Biochemist: How can a helical binder cover exposed leucines and valines while satisfying the acidic side chains and backbone groups beside them? That is the problem this site on Si:dkeyp-101e12.1, from Ovalentaria, poses for a 69-residue minibinder.

The target is: MRLTTIPLTSKFLGELDRQTDNLMKVFNSKGGAAGRKMAAIMAQMDNNEDINVRRDCVLSCLSIYLNEDLDTLVKEHVDIDSREAEADIAEKTMGIYTVRAEGHGPDGPGDGRFADVGVVLEGVEVLHSLQSVSHACVMLYGLIYALNLSYPKNLKRTFEVYQKILMDLDSTKLSPKVQALKLKLLQ

The starting binder is: VEKRERLLRRRKKTFERLIELVKKIFRRRLKEGGKDRKEIIEEYDKAFDIVMEIFEEDLEEFSENEERK

Predicted complex (target, then binder):
């Protein structure tokens, strides 16, 4: 399977956007603590019309739906050049970092949320100045696929959905959770 | 010495780090000897092509943002 014959960002985010309405119906039907957590995230979407805020919220809810947590991959730093940030990055096999925009609070405008978003592999910053956490997820997924790396342990089903539903790559064997989700999306 | 030039220099430096990481990973795989050498080289060529596409998408996005000012 070749990633080079499919524009990575267009395919991933285009399919995410296309599936968003159905994904939200699936998320809304889930109860319990996971359902409440997803409901809170989806409420943030209603307060902001930015497409990247929507994408970030949907990807976050997806991981929660799958009993995982995308936030384990994402680390916020105040100053990416600090010794603490450098030490944290140096010990990461893979990850996403964010730097909050100056003056931006939790209730600030969505498109002004970040001063920086980047990707780390094997202790090295390999991408920066990405538009959103969603774009970082796309790029990290693309690098994992290109380099034949293992998915993050805590996000195996999340990355399986990225691969087999959003990108439709090597999609012949779905885990039970991902198969159930795919069937719900077809309804 | 504008913010645009600093961001471009950072992009070039980060791209160079990405390419060196790809090379490091595949040199390690050649040393491990678990696969046929020819197969590993083919995998490196495919990986490099995909990484170049990722970088081209990143540059295209940067250029679009510069046009919007």
């Amino acid at each position: 399977m070749r990633l080079t014959t499919i524009p990575l960002t267009s395919k991933f985010l285009g399919e995410l956007d296309r599936q968003t309405d159905n994904l939200m119906k699936v998320f809304n039907s889930k109860g319990g603590a996971a359902g409440r957590k997803m409901a809170a995230i989806m409420a943030q979407m209603d307060n902001n019309e930015d497409i990247n805020v929507r994408r970030d919220c949907v990807l976050s809810c997806l991981s929660i739906y799958l009993n995982e947590d995308l936030d384990t991959l994402v680390k916020e730093h105040v100053d990416i050049d600090s010794r603490e940030a450098e030490a944290d990055i140096a010990e990461k096999t893979m990850g996403i970092y964010t730097v909050r925009a100056e003056g931006h609070g939790p209730d600030g405008p969505g498109d002004g949320r970040f001063a920086d978003v980047g990707v780390v592999l094997e202790g090295v910053e390999v991408l920066h100045s990405l538009q959103s956490v969603s774009h970082a997820c796309v790029m990290l997924y693309g690098l994992i696929y290109a380099l034949n790396l293992s998915y993050p342990k805590n996000l195996k089903r999340t990355f399986e959905v990225y691969q087999k539903i959003l990108m439709d790559l090597d999609s012949t064997k779905l885990s039970p959770k991902v198969q159930a989700l795919k069937l719900k999306l077809l309804q | 010495v504008e913010k645009r030039e600093r961001l471009l220099r950072r992009r070039k430096k980060t791209f160079e780090r990405l390419i060196e990481l790809v090379k490091k990973i595949f040199r390690r795989r050649l040393k491990e000897g678990g696969k046929d050498r020819k197969e590993i080289i083919e995998e490196y060529d495919k990986a490099f092509d995909i990484v170049m596409e990722i970088f081209e998408e990143d540059l295209e996005e940067f250029s679009e943002n510069e046009e919007r000012k």

Structural biologist: Every structure and binding outcome here is computed, not measured. The binder's first helix runs along target residues Leu121 to His128 and reaches Leu147, while its second meets target Leu8, Thr9 and Leu143.

Biochemist: The starting design is our incumbent. I claim that R10F+R29P binds about equally well. True or false?

Structural biologist: False; it is predicted to bind far worse. In the incumbent's first helix, Arg10 forms salt bridges with target Asp116 and Glu125, and Arg29 hydrogen-bonds to the target's Leu147 backbone. The mutant cannot be placed reliably. Phenylalanine removes a charge and proline disrupts helices, so either could be responsible.

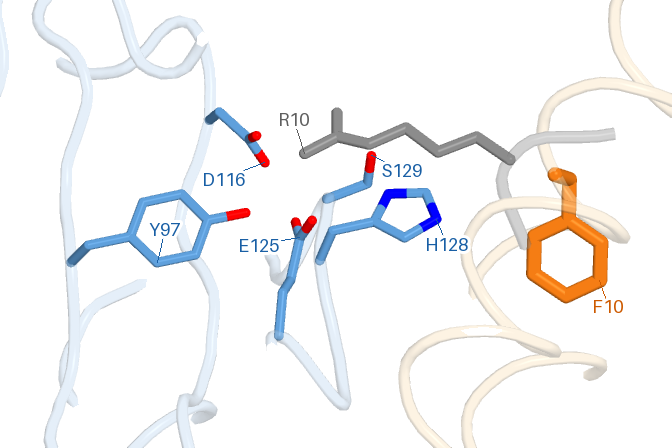
R10F is overlaid on the earlier pose near target Asp116, Glu125 and His128, with the old side chain gray, the new one orange and target residues blue. The close-ups each come from a single predicted structure, whose polar contacts are dashed; some don't hold up in repeat predictions, and the text doesn't count them.

Biochemist: With R11L+A47V, would the binder hold on more firmly?

Structural biologist: No, far less firmly, by prediction. Binder Val47, in the second helix, presses against target Leu143 and Leu147, but Leu11 loses arginine's hydrogen bond to the target's His128 backbone. The binder shifts, and its Thr14 leaves target Val126 and Leu127. The lost bond or the added bulk may displace it.

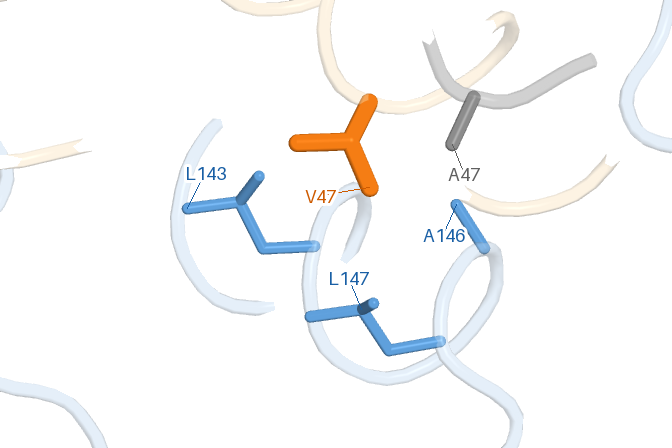
A47V is shown by target Leu143, Ala146 and Leu147, with the old binder laid onto the new pose.

Biochemist: True or false: R17Q+D58E would outperform the incumbent.

Structural biologist: False; a tie is predicted. Binder Gln17 keeps the hydrogen bond to target Glu125's backbone but loses the salt bridge. In the second helix, Glu58 gains contact with target Leu127, Leu130 and the His128 backbone. These effects may cancel, or both may be small.

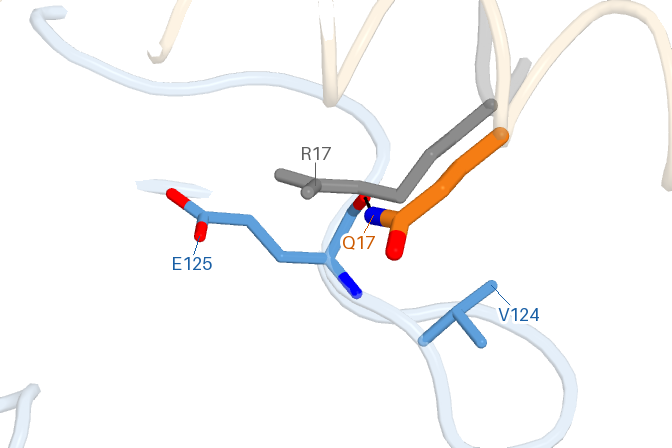
R17Q is shown with target Val124 and Glu125.

Biochemist: Is D58A+E61Q likely to gain or lose affinity?

Structural biologist: It is predicted to gain, and becomes the incumbent. Binder Ala58 grazes target Leu127, Leu130 and Met139, where aspartate only brushes Leu130. Binder Gln61 keeps glutamate's hydrogen bond to target Gln131 and also rests against it. Removing charge beside a greasy patch may lower the cost of shedding water, though neither substitution is isolated.

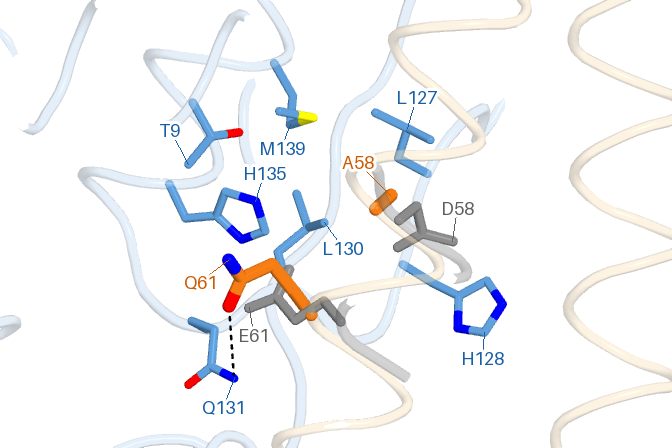
D58A+E61Q is shown with target Leu127, Leu130, Gln131 and Met139.

Biochemist: My claim is that K3Q+V51M and the incumbent bind about equally.

Structural biologist: False; modelled binding is far worse. Binder position 3 makes no lasting contact either way. The second helix's Val51 nestles against target Leu143 and Leu147, whereas methionine only skims Leu143 and Ala146. The longer chain may fit poorly.

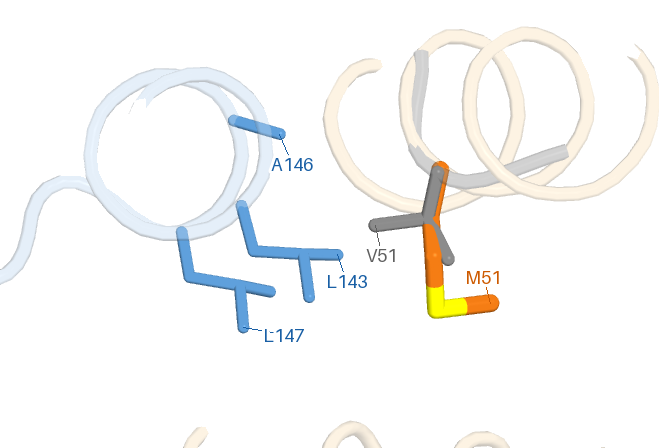
V51M is shown with target Leu143, Ala146 and Leu147.

Biochemist: Would R6I+V51M give a firmer hold?

Structural biologist: No, a weaker one is predicted. Binder position 6 has no stable contact before or after, and Met51 loses valine's packing. Two weaker mutants sharing methionine cast suspicion on it, although each carries another substitution.

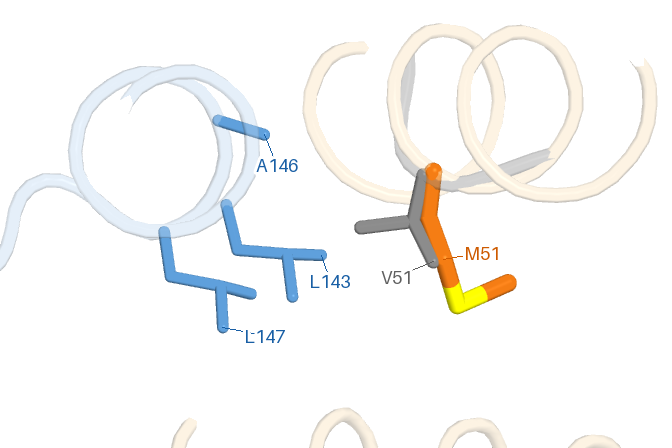
V51M is drawn beside target Leu143, Ala146 and Leu147.

Biochemist: True or false: R11F+N65R would beat the incumbent.

Structural biologist: True in the predictions, and both substitutions carry forward. Binder Phe11 lies against target His128, replacing arginine's backbone hydrogen bond. In the second helix, Arg65 lightly reaches target Ala115 and Ser129, where asparagine has no steady partner. An aromatic ring plausibly suits histidine's flat face, but the credit cannot be divided.

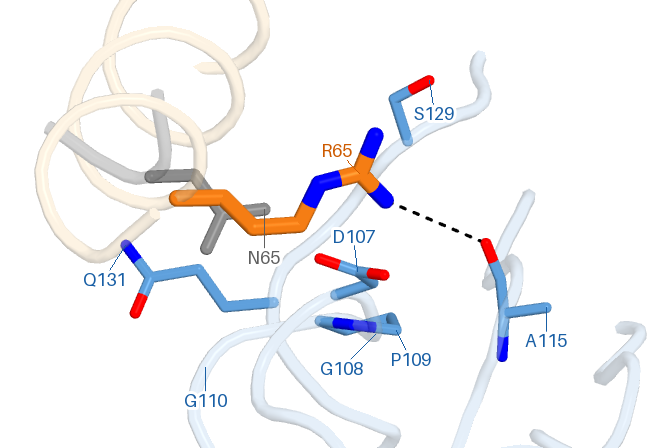
N65R is shown with target Ala115, Ser129 and Gln131.

Biochemist: Suppose I claim that L21D+R65M matches the incumbent.

Structural biologist: False; it is expected to bind far worse, and no reliable binding arrangement emerges. The first helix's Leu21 normally sits against target Leu121 and Glu122. Aspartate would remove that nonpolar cover and put like charges together, which seems costlier than losing binder Arg65's light contacts.

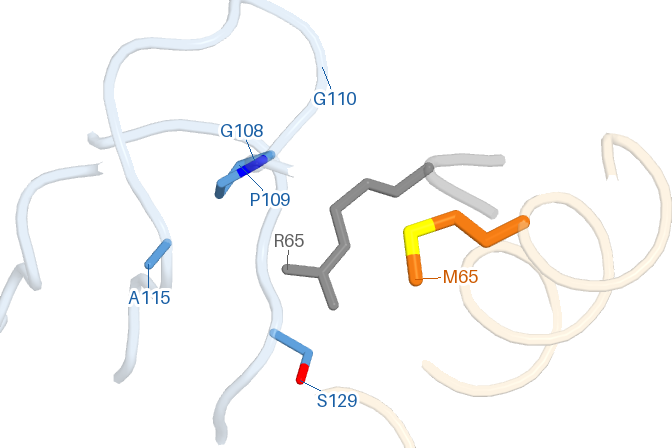
R65M is overlaid on the earlier pose near target Ala115 and Ser129.

Biochemist: Would V51W+E64H hold the target more firmly?

Structural biologist: No, far less firmly in the model. Binder Trp51 contacts target Leu143, Ala146 and Leu147, but the binder shifts. Its Phe11 leaves target His128, and its Arg29 loses hydrogen bonds to the target backbone. Binder His64 also drops glutamate's bond to target Gln131. The large ring may wedge the partners out of alignment.

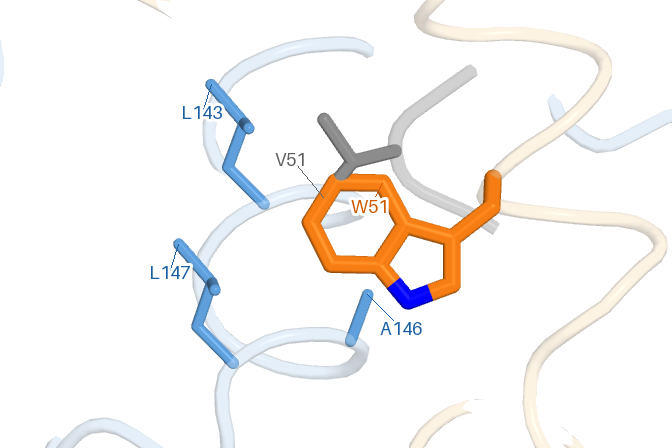
V51W is shown with target Leu143, Ala146 and Leu147.

Biochemist: True or false: V22A+R28Q would outperform the incumbent.

Structural biologist: False; it is predicted to underperform. In the first helix, Ala22 retains little of valine's contact with target Leu147, and Gln28 loses the salt bridge to target Glu122. Either loss could matter.

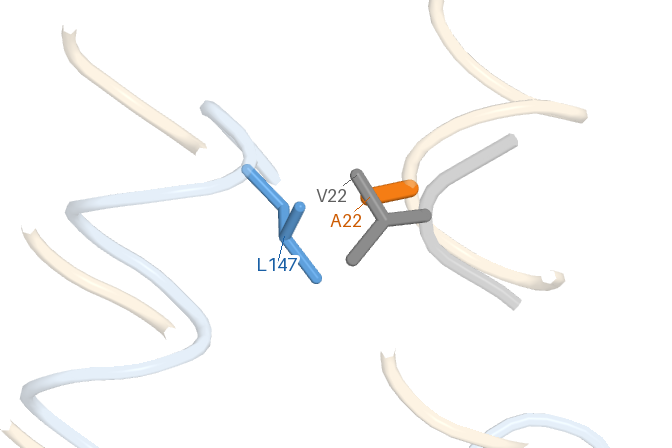
V22A is shown with target Leu147.

Biochemist: Assess R28Q+R65E: is affinity gained or lost?

Structural biologist: Probably neither; predicted affinity holds, and the incumbent stays. The bridge to target Glu122 disappears again, while binder Glu65 settles against target Gln131. Unless that compensates, the bridge looks dispensable, pointing to V22A as the previous mutant's problem.

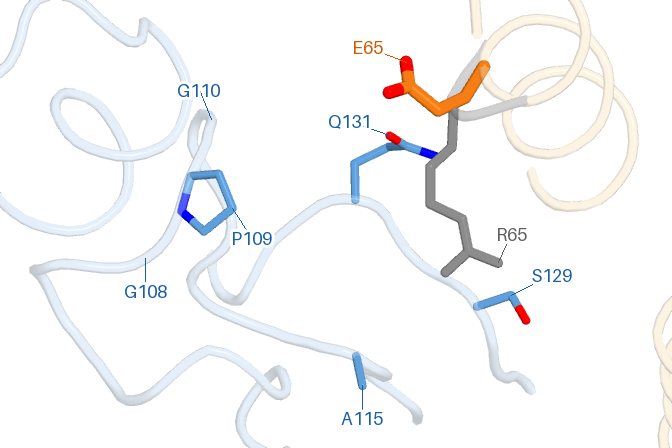
R65E is shown with target Ala115, Ser129 and Gln131.

Biochemist: I claim that R10T+L18I binds about as well as the incumbent.

Structural biologist: False; computed binding is worse. Binder Thr10 hydrogen-bonds to target His128 but gives up arginine's bond to Tyr97 and bridges to Asp116 and Glu125. Binder Ile18 keeps contact with target Val126 and adds Leu143, apparently too little to replace that charged network.

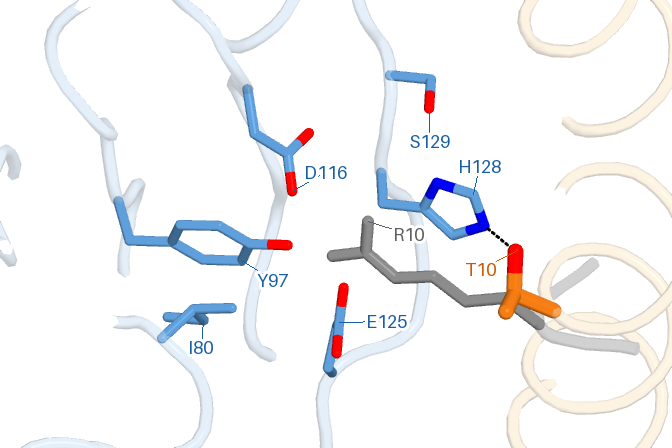
R10T is shown with target Tyr97, Asp116, Glu125 and His128.

Biochemist: Would F62H+R68Y tighten the hold?

Structural biologist: No, it is predicted to stay about as firm. Near the second helix's end, His62 meets target Ser129 as phenylalanine does, and Tyr68 loses only arginine's glancing contact with target Gln131. Neither substitution is kept.

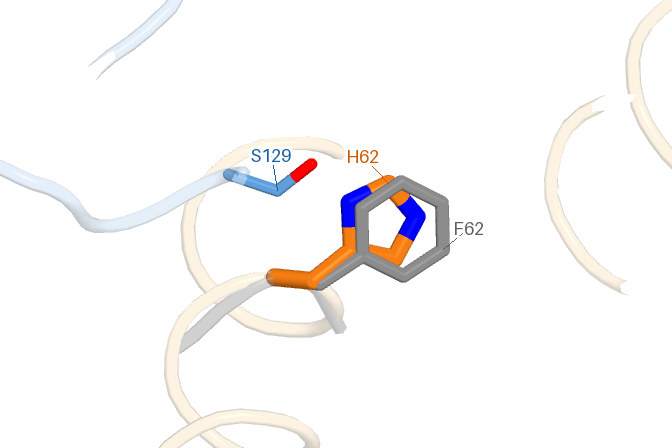
F62H is shown with target Ser129.

Biochemist: True or false: F26Y+V51A would outperform the incumbent.

Structural biologist: True by prediction, so it takes over. The first helix's Tyr26 brushes target Leu147, as phenylalanine does, and also Ala146. Binder Ala51 gives up valine's packing and merely grazes target Leu143, while binder Gln61 gains a hydrogen bond to target His135. The local contacts do not explain the gain. A smaller residue may let the helix settle, consistent with the methionine and tryptophan mutants, but tyrosine may contribute.

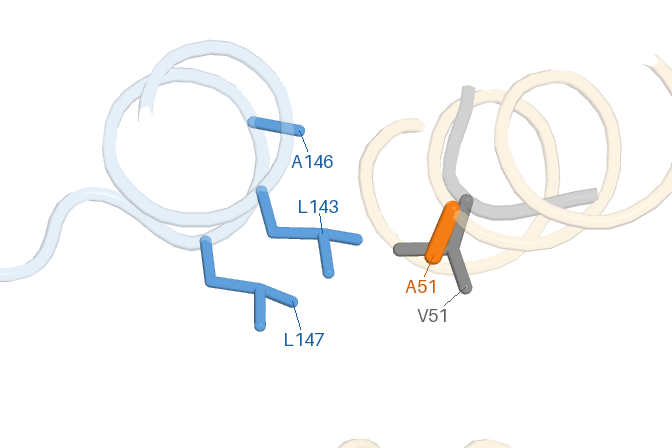
V51A is shown with target Leu143, Ala146 and Leu147.

Biochemist: Is L21K+R28S likely to gain or lose affinity?

Structural biologist: A large loss is predicted. Binder Lys21 loses leucine's contacts with target Leu121 and Glu122, binder Ser28 cannot bridge to Glu122, and the pose moves. Since an earlier mutant tolerates losing that bridge, the missing leucine is the likelier cause.

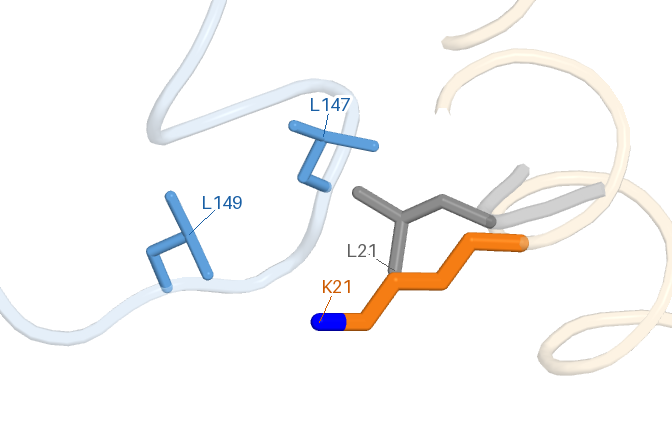
L21K is shown by target Leu147 and Leu149, with the old binder laid onto the new pose.

Biochemist: Which design comes out best overall?

Structural biologist: The one carrying R11F+F26Y+V51A+D58A+E61Q+N65R, which has a confidently modelled interface and is predicted to bind far better than the start.

Its sequence is: VEKRERLLRRFKKTFERLIELVKKIYRRRLKEGGKDRKEIIEEYDKAFDIAMEIFEEALEQFSEREERK

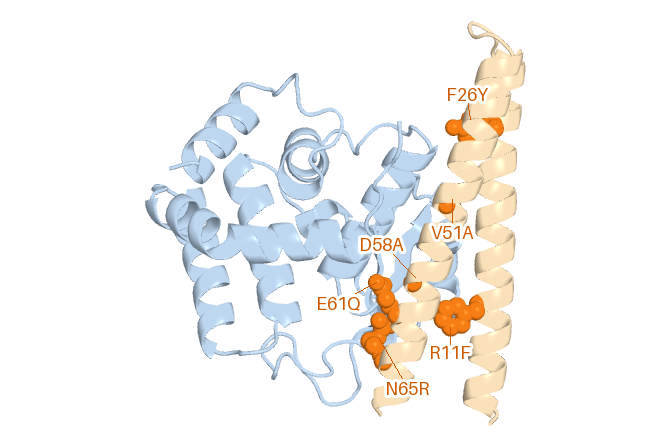
The whole final complex shows the target in pale blue and the binder in pale orange, with side chains that differ from the start as orange spheres.

Biochemist: So what does this target want from a binder?

Structural biologist: The substitutions come in pairs, so individual preferences are inferences. On the binder's first helix, the predictions favor Arg10 facing target Asp116 and Glu125, an aromatic residue at 11 against target His128, and nonpolar Leu21 and Val22 covering target Leu121 and Leu147. Binder Thr14, Leu18 and Ile25 add packing, and Arg29 bonds to the target backbone. The salt bridges from binder Arg17 and Arg28 appear more negotiable.

On the second helix, Ile50, Ile54 and Phe55 supply nonpolar contact, while polar Glu57 and Gln61 bond to target Thr9, with Gln61 also reaching target His135. The predictions favor small, uncharged residues at binder positions 51 and 58. They disfavor bulk at 51, either charge at 21, trimming Val22 and replacing Arg10, and probably also leucine at 11 together with valine at 47, or proline within the first helix.